# A minibinder on the YjcQ protein

The starting design, a helical minibinder of 66 residues, lay with helices 1 and 3 against YjcQ, a protein from the Terrabacteria group. The structures were models, and computation, not experiment, decided whether a change helped, harmed or preserved binding.

Target: MAKDDYQVVLYRLLVYLYACKKRKIIFDERAFQEAVKKNVDNDQYFYDVLEMAQEEGFIKGAKFQRAWGHDKIPLFDNDDLEITSAGIIYLEENSTMKKIGETLKEAVDTISKLAAIALIG

Starting design: NNPLARDALLMIFNHAGIRLEERGDTEGVAIYYEYESQISDDTTVKEAIEIMDRFIEAVMEMRANQ

Backbone model:
Amino acid sequence: MAKDDYQVVLYRLLVYLYACKKRKIIFDERAFQEAVKKNVDNDQYFYDVLEMAQEEGFIKGAKFQRAWGHDKIPLFDNDDLEITSAGIIYLEENSTMKKIGETLKEAVDTISKLAAIALIG
Amino acid sequence: NNPLARDALLMIFNHAGIRLEERGDTEGVAIYYEYESQISDDTTVKEAIEIMDRFIEAVMEMRANQ
């Protein structure tokens, strides 16, 4: 699977937004760019991914204006984006994403300790 | 190795770094960047877990000495 494939970018997007929805992380634009847009070097392709994800009902909060030459202009900030219940179900029922969850079971203790560090100053 | 699982784990690690910065924990931030710099696109899930565990140990040792 190529690093900028739709399913890869969609996965990163949904995981990040779901972590925000669960309050496990706080939205940060720098972190969003590094995590979600990783290996995506064309903004118009990223906007296509957002638009397709929203049309499938996986996210909400994206809005675009069409410019000359069919380019999309975002009329939203990335912290407006939210995962929907359909997006959560997609994450939890997708077989590739289930394998990711199984792999992360190895890290449960580490994740808990990282969360403790993030909460305790 | 599952690069998507590593990426998800890294989202949590990066968040810990951000929270340390927000609290002004300058020693914690320095430790965070020391270990974060060891993670690359070639790092496996197992290697990332080991790096993060060493980060946790370093932070806990720092706090015990305060």
């Amino acid at each position: 699977m190529a690093k900028d494939d739709y399913q890869v970018v969609l996965y990163r997007l949904l995981v990040y937004l779901y972590a925000c929805k669960k309050r496990k992380i706080i939205f940060d634009e720098r972190a969003f760019q590094e995590a979600v847009k990783k290996n995506v070097d064309n903004d118009q392709y990223f906007y296509d991914v957002l638009e397709m994800a929203q049309e499938e009902g996986f996210i909400k909060g994206a809005k675009f204006q069409r410019a000359w030459g069919h380019d999309k202009i975002p009329l939203f900030d990335n912290d407006d984006l939210e995962i929907t219940s359909a997006g959560i179900i997609y994450l939890e029922e997708n077989s590739t994403m289930k394998k990711i969850g199984e792999t992360l079971k190895e890290a449960v203790d580490t994740i808990s300790k990282l969360a403790a560090i993030a909460l305790i100053g | 190795n599952n690069p998507l699982a590593r990426d998800a784990l890294l989202m949590i690690f990066n968040h810990a770094g951000i929270r340390l910065e927000e609290r002004g924990d300058t020693e914690g931030v320095a430790i965070y960047y020391e270990y974060e710099s060891q993670i690359s696109d070639d790092t496996t899930v197992k290697e990332a877990i080991e790096i993060m565990d060493r980060f946790i140990e370093a932070v806990m040792e720092m706090r015990a000495n305060q």

Helix 1 ran from target Y11 and I100 past target I25 and I26 to the target's C-terminal tail, while helix 3 followed target T103 through I117. Throughout, residues belong to the binder unless marked as the target's.

## Along helices 1 and 3

Step 1 combined L9H and R23K. L9 had packed on target A107 and I111, and R23 had hydrogen-bonded to the backbone of the target's tail. The variant came out behind in the prediction. H9 shifted to target T103 and L104, while K23 only grazed target A118. Either lost anchor may have been responsible.

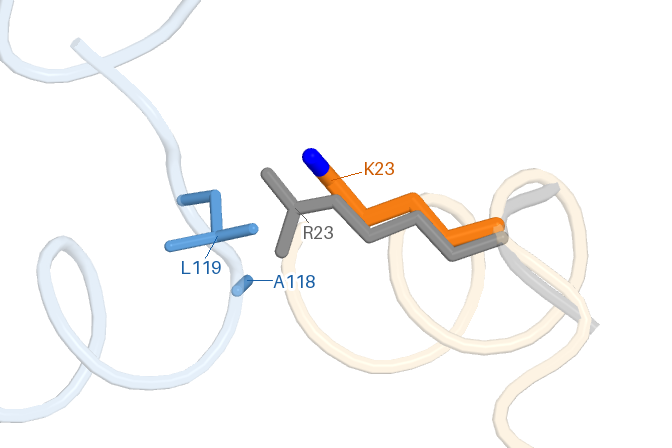
R23K near target A118 and L119, with the old binder overlaid on the new pose (old side chain gray, new orange, target blue). Throughout, dashed lines are the polar contacts of just the one model drawn; the text goes by what most predictions agree on, which may be fewer bonds.

Step 2 tried D53L and I56M. D53 had hydrogen-bonded to target T110, and I56 had rested on target T110, K113, L114 and I117. Predicted affinity was far lower, and no reliable pose emerged. Leucine cannot make that hydrogen bond, though the more flexible methionine may also have mattered.

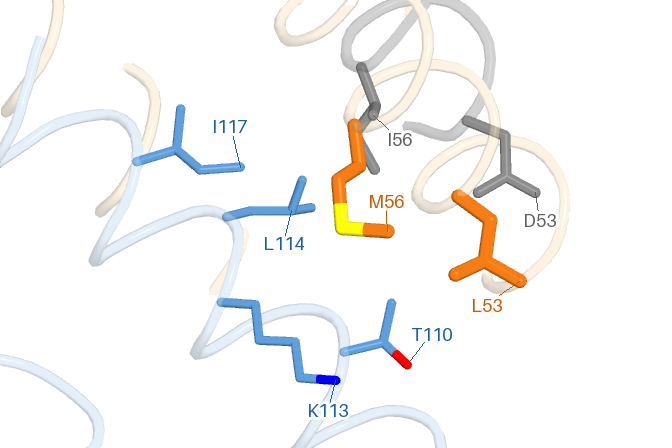
I56M and D53L with target T110, K113, L114 and I117.

N14D and R63I followed in step 3. N14 had no stable contact, and R63 only brushed target I117 and I120. The pair was predicted to destabilize the complex severely, leaving its arrangement uncertain. Such sparse starting contacts do not explain the loss.

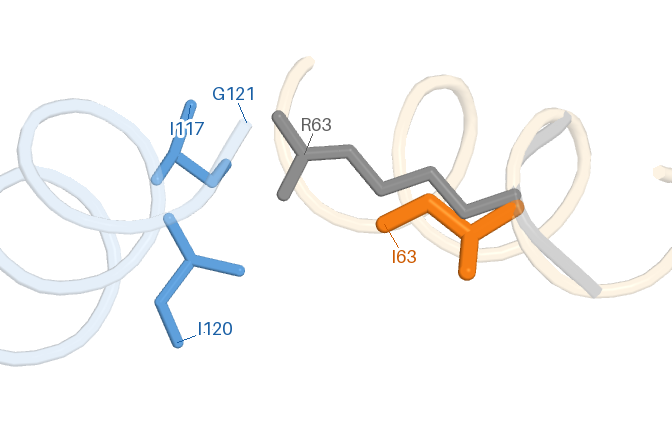
R63I, overlaid on the earlier pose, near target I117, I120 and G121.

Step 4 brought I18V, where isoleucine had touched target D28 and A31, and D41Y, where aspartate had paired with target K3 and K38. The variant fell far behind in the prediction and had no dependable pose. Losing the salt bridges or shortening residue 18 could have contributed.

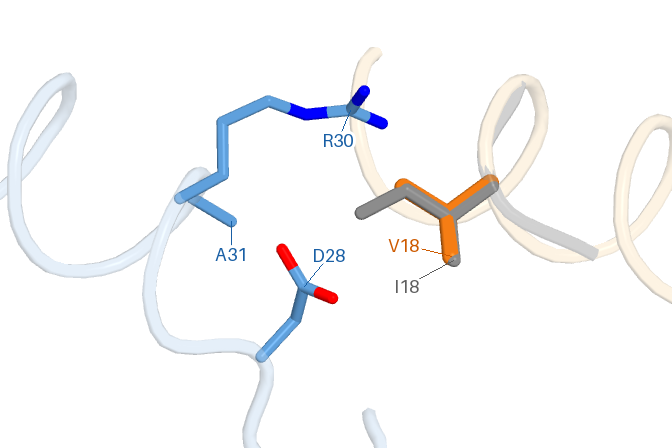
I18V, overlaid on the earlier pose, with target D28, R30 and A31.

Step 5 joined R23H, at the arginine holding the target's tail, to R63I, at the one brushing target I117 and I120. Binding was predicted to weaken greatly, and the binder could not be placed reliably. Histidine probably lacked arginine's reach, but R63I had also accompanied a large predicted loss before.

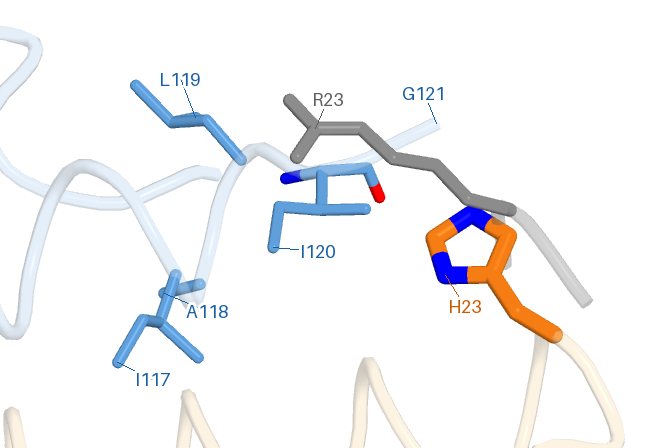
R23H beside target I117 through G121.

## The binder's N-terminal end

Step 6 made N2V and D7Q. N2 had skimmed target I100 and T103, while D7 had formed salt bridges with target R12 and K38. Predicted affinity dropped steeply, with no trustworthy pose. Removing the negative charge between two basic residues was the likelier cause.

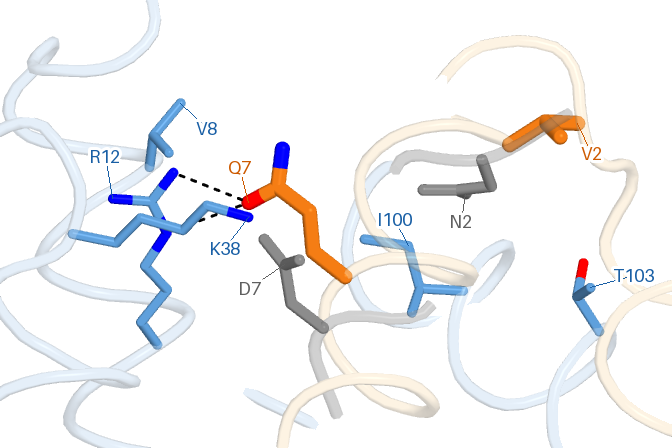
D7Q and N2V with target V8, R12, K38, I100 and T103.

In step 7, L4I alone altered a leucine lying against target Y11 and I100. It was predicted to destabilize the complex greatly, and the placement became uncertain. Isoleucine branches closer to the backbone, which may have suited neither this site nor the helix.

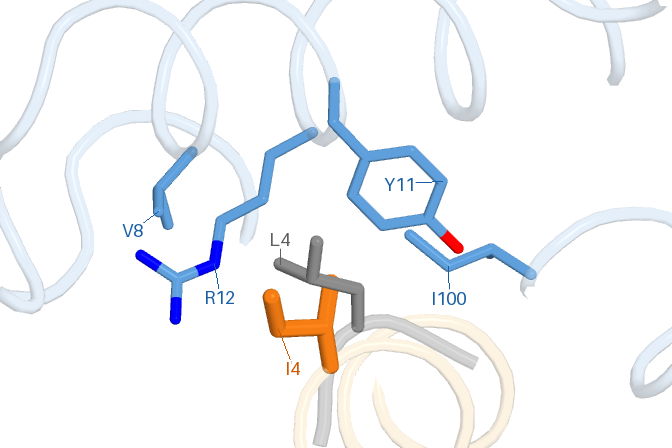
L4I among target V8, Y11, R12 and I100.

## Facing the target's C-terminal helix

Step 8 was the single replacement D53N, at the aspartate that packed on and hydrogen-bonded to target T110. It came out ahead in the prediction and became the current lead. N53 kept the hydrogen bond without adding contacts. A neutral amide may cost less to shield from water than a carboxylate, while still offering the polar partner that leucine could not.

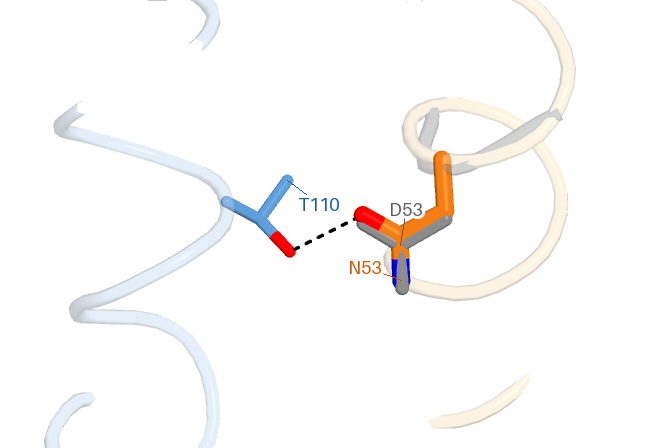
D53N beside target T110.

Step 9 added R19F and I49L to the current lead. R19 had touched target I26 and A118, hydrogen-bonding to the latter's backbone, and I49 had sat on target A107. Predicted binding was much weaker, with no settled pose. Phenylalanine cannot donate that bond, and leucine may have fitted differently.

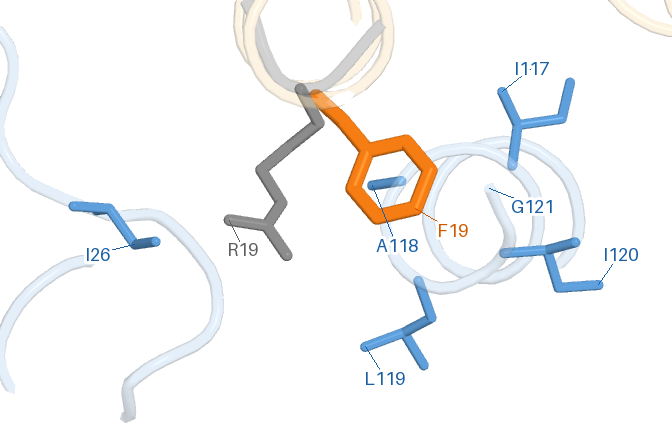
R19F, overlaid on the earlier pose, with target I26 and I117 through G121.

Step 10 paired A8I with R23K. A8 had grazed target Y11, V15 and L104, and R23 had bonded to the backbone of target A118, L119 and I120. Predicted affinity was lower. I8 packed on its neighbors and target R12, and K23 bonded to target I117 and I120, but H15 and I18 lost contacts. The extra bulk or lysine's smaller hydrogen-bonding group may have shifted the helix.

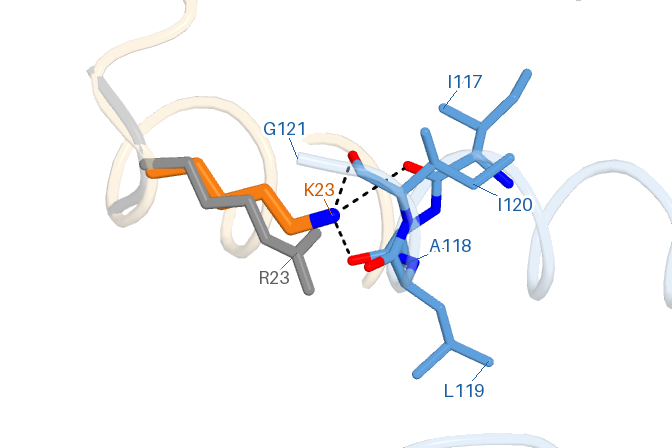
R23K with target I117 through G121, the old binder overlaid on the new pose.

## Around the middle of helix 1

Step 11 introduced I12F and E36K. I12 had packed on target I111 and L114, whereas E36, on helix 2, had no persistent contact. The pair was predicted to strengthen binding, and both were carried forward. F12 reached target A19, K24 and I25 while retaining target I111, and K36 paired with target E34. The ring probably filled spare room, although its share cannot be separated from the charge reversal.

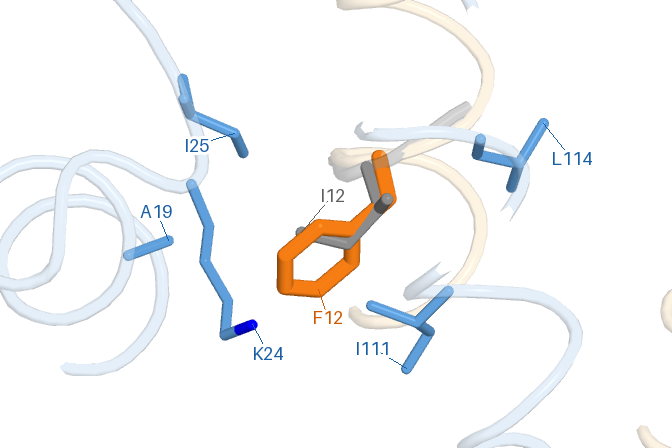
I12F among target A19, K24, I25, I111 and L114.

Step 12 tested A8S and N14Y. A8 now rested on target Y11, and N14 lay loosely beside target E34. This variant came out far behind in the prediction. Y14 packed on target E34, but S8 made only glancing contacts and M11 lost target R12 and A35. A hydroxyl in nonpolar surroundings or the bulky tyrosine may have disturbed the fit.

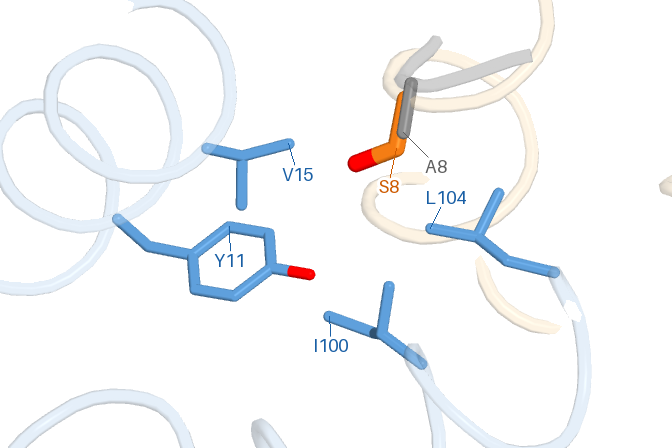
A8S near target Y11, V15, I100 and L104.

Step 13 made L20F, where leucine touched target I117, and E22R, where glutamate sat near the like charge of target D28. Together they were predicted to stabilize the complex greatly, giving a new current lead. F20 stayed on target I117, and R22 formed a salt bridge with target D28 despite nearby target R30. A16, F55 and R63 gained contacts, while K36 lost its salt bridge. Turning repulsion into attraction plausibly helped, as may the larger ring.

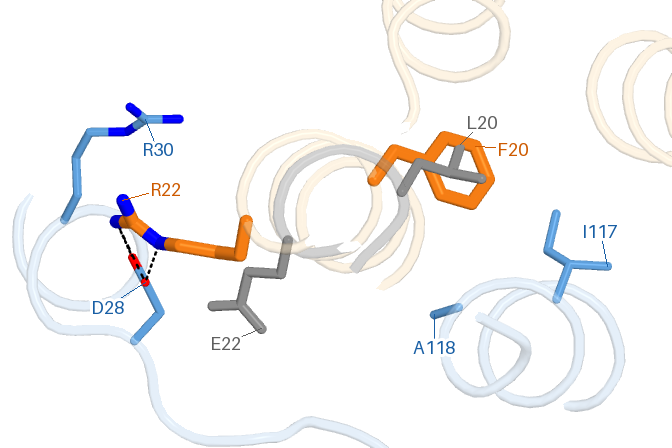
E22R and L20F with target D28, R30, I117 and A118.

## The target's loop and helical face

Step 14 combined F13M and H15M. F13 had lain on target L114, and H15 had hydrogen-bonded to the backbone of target K24 and I26. The prediction put the variant behind the current lead. Both methionines kept the old packing, and M15 reached target A118, but the backbone bonds vanished, a likely cost.

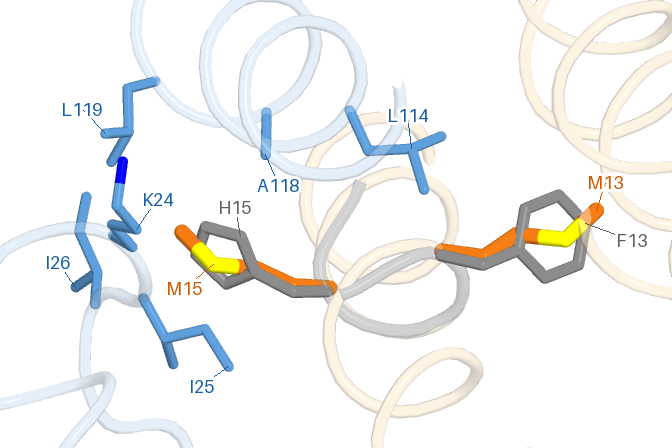
H15M and F13M with target K24, I25, I26, L114 and A118.

Step 15 tried L9F, at the leucine on target I111, with H15I, at the histidine bonded to the target's loop. Predicted affinity was much lower. F9 spread across target A107, T110, I111 and L114, while F13 lost target L114, suggesting crowding. I15 touched only target I25 and, like methionine, could not supply the hydrogen bonds.

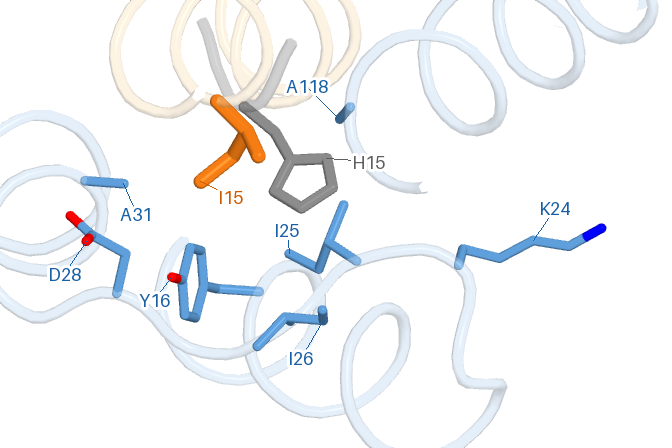
H15I near target Y16, K24, I25 and I26.

Step 16 made V45S and I49T. V45 had packed on target T103, and I49 on target E106 and A107. The replacements were predicted to weaken binding sharply. S45 scarcely reached target T103, and T49 moved to target T110. Smaller, polar side chains probably covered this helix less well.

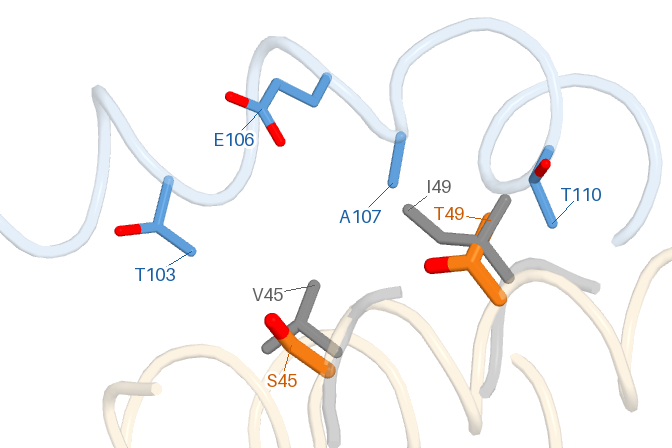
I49T and V45S along target T103, E106, A107 and T110.

## What this target wants

The best design came from step 13 and carried I12F, L20F, E22R, E36K and D53N. It came out far ahead of the start in the prediction, with a confidently modelled interface.

Final design: NNPLARDALLMFFNHAGIRFERRGDTEGVAIYYEYKSQISDDTTVKEAIEIMNRFIEAVMEMRANQ

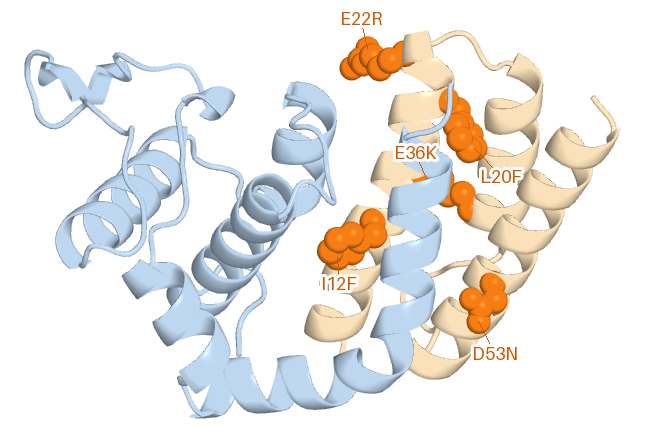
The final complex, with the target pale blue, the binder pale orange and the changed side chains as orange spheres.

The predictions favor a nonpolar core: leucine at 4 against target Y11 and I100, M11 against target V15 and Y16, an aromatic ring at 12 between target I25 and I111, and F13, F20 and helix 3's hydrophobic face along the target's C-terminal helix. Around it, they favor an acid at 7 for target R12 and K38, a base at 22 for target D28, a neutral amide at 53 for target T110, and H15 and R23 to hydrogen-bond with exposed target backbone.

They disfavor isoleucine at 4, nonpolar residues at 15, shorter side chains at 23, replacing A8, L9, R19 or R63 with the residues tried, and small polar residues at 45 and 49. Only L4I and D53N were tested alone, so the other preferences remain inferences from paired replacements and modelled contacts.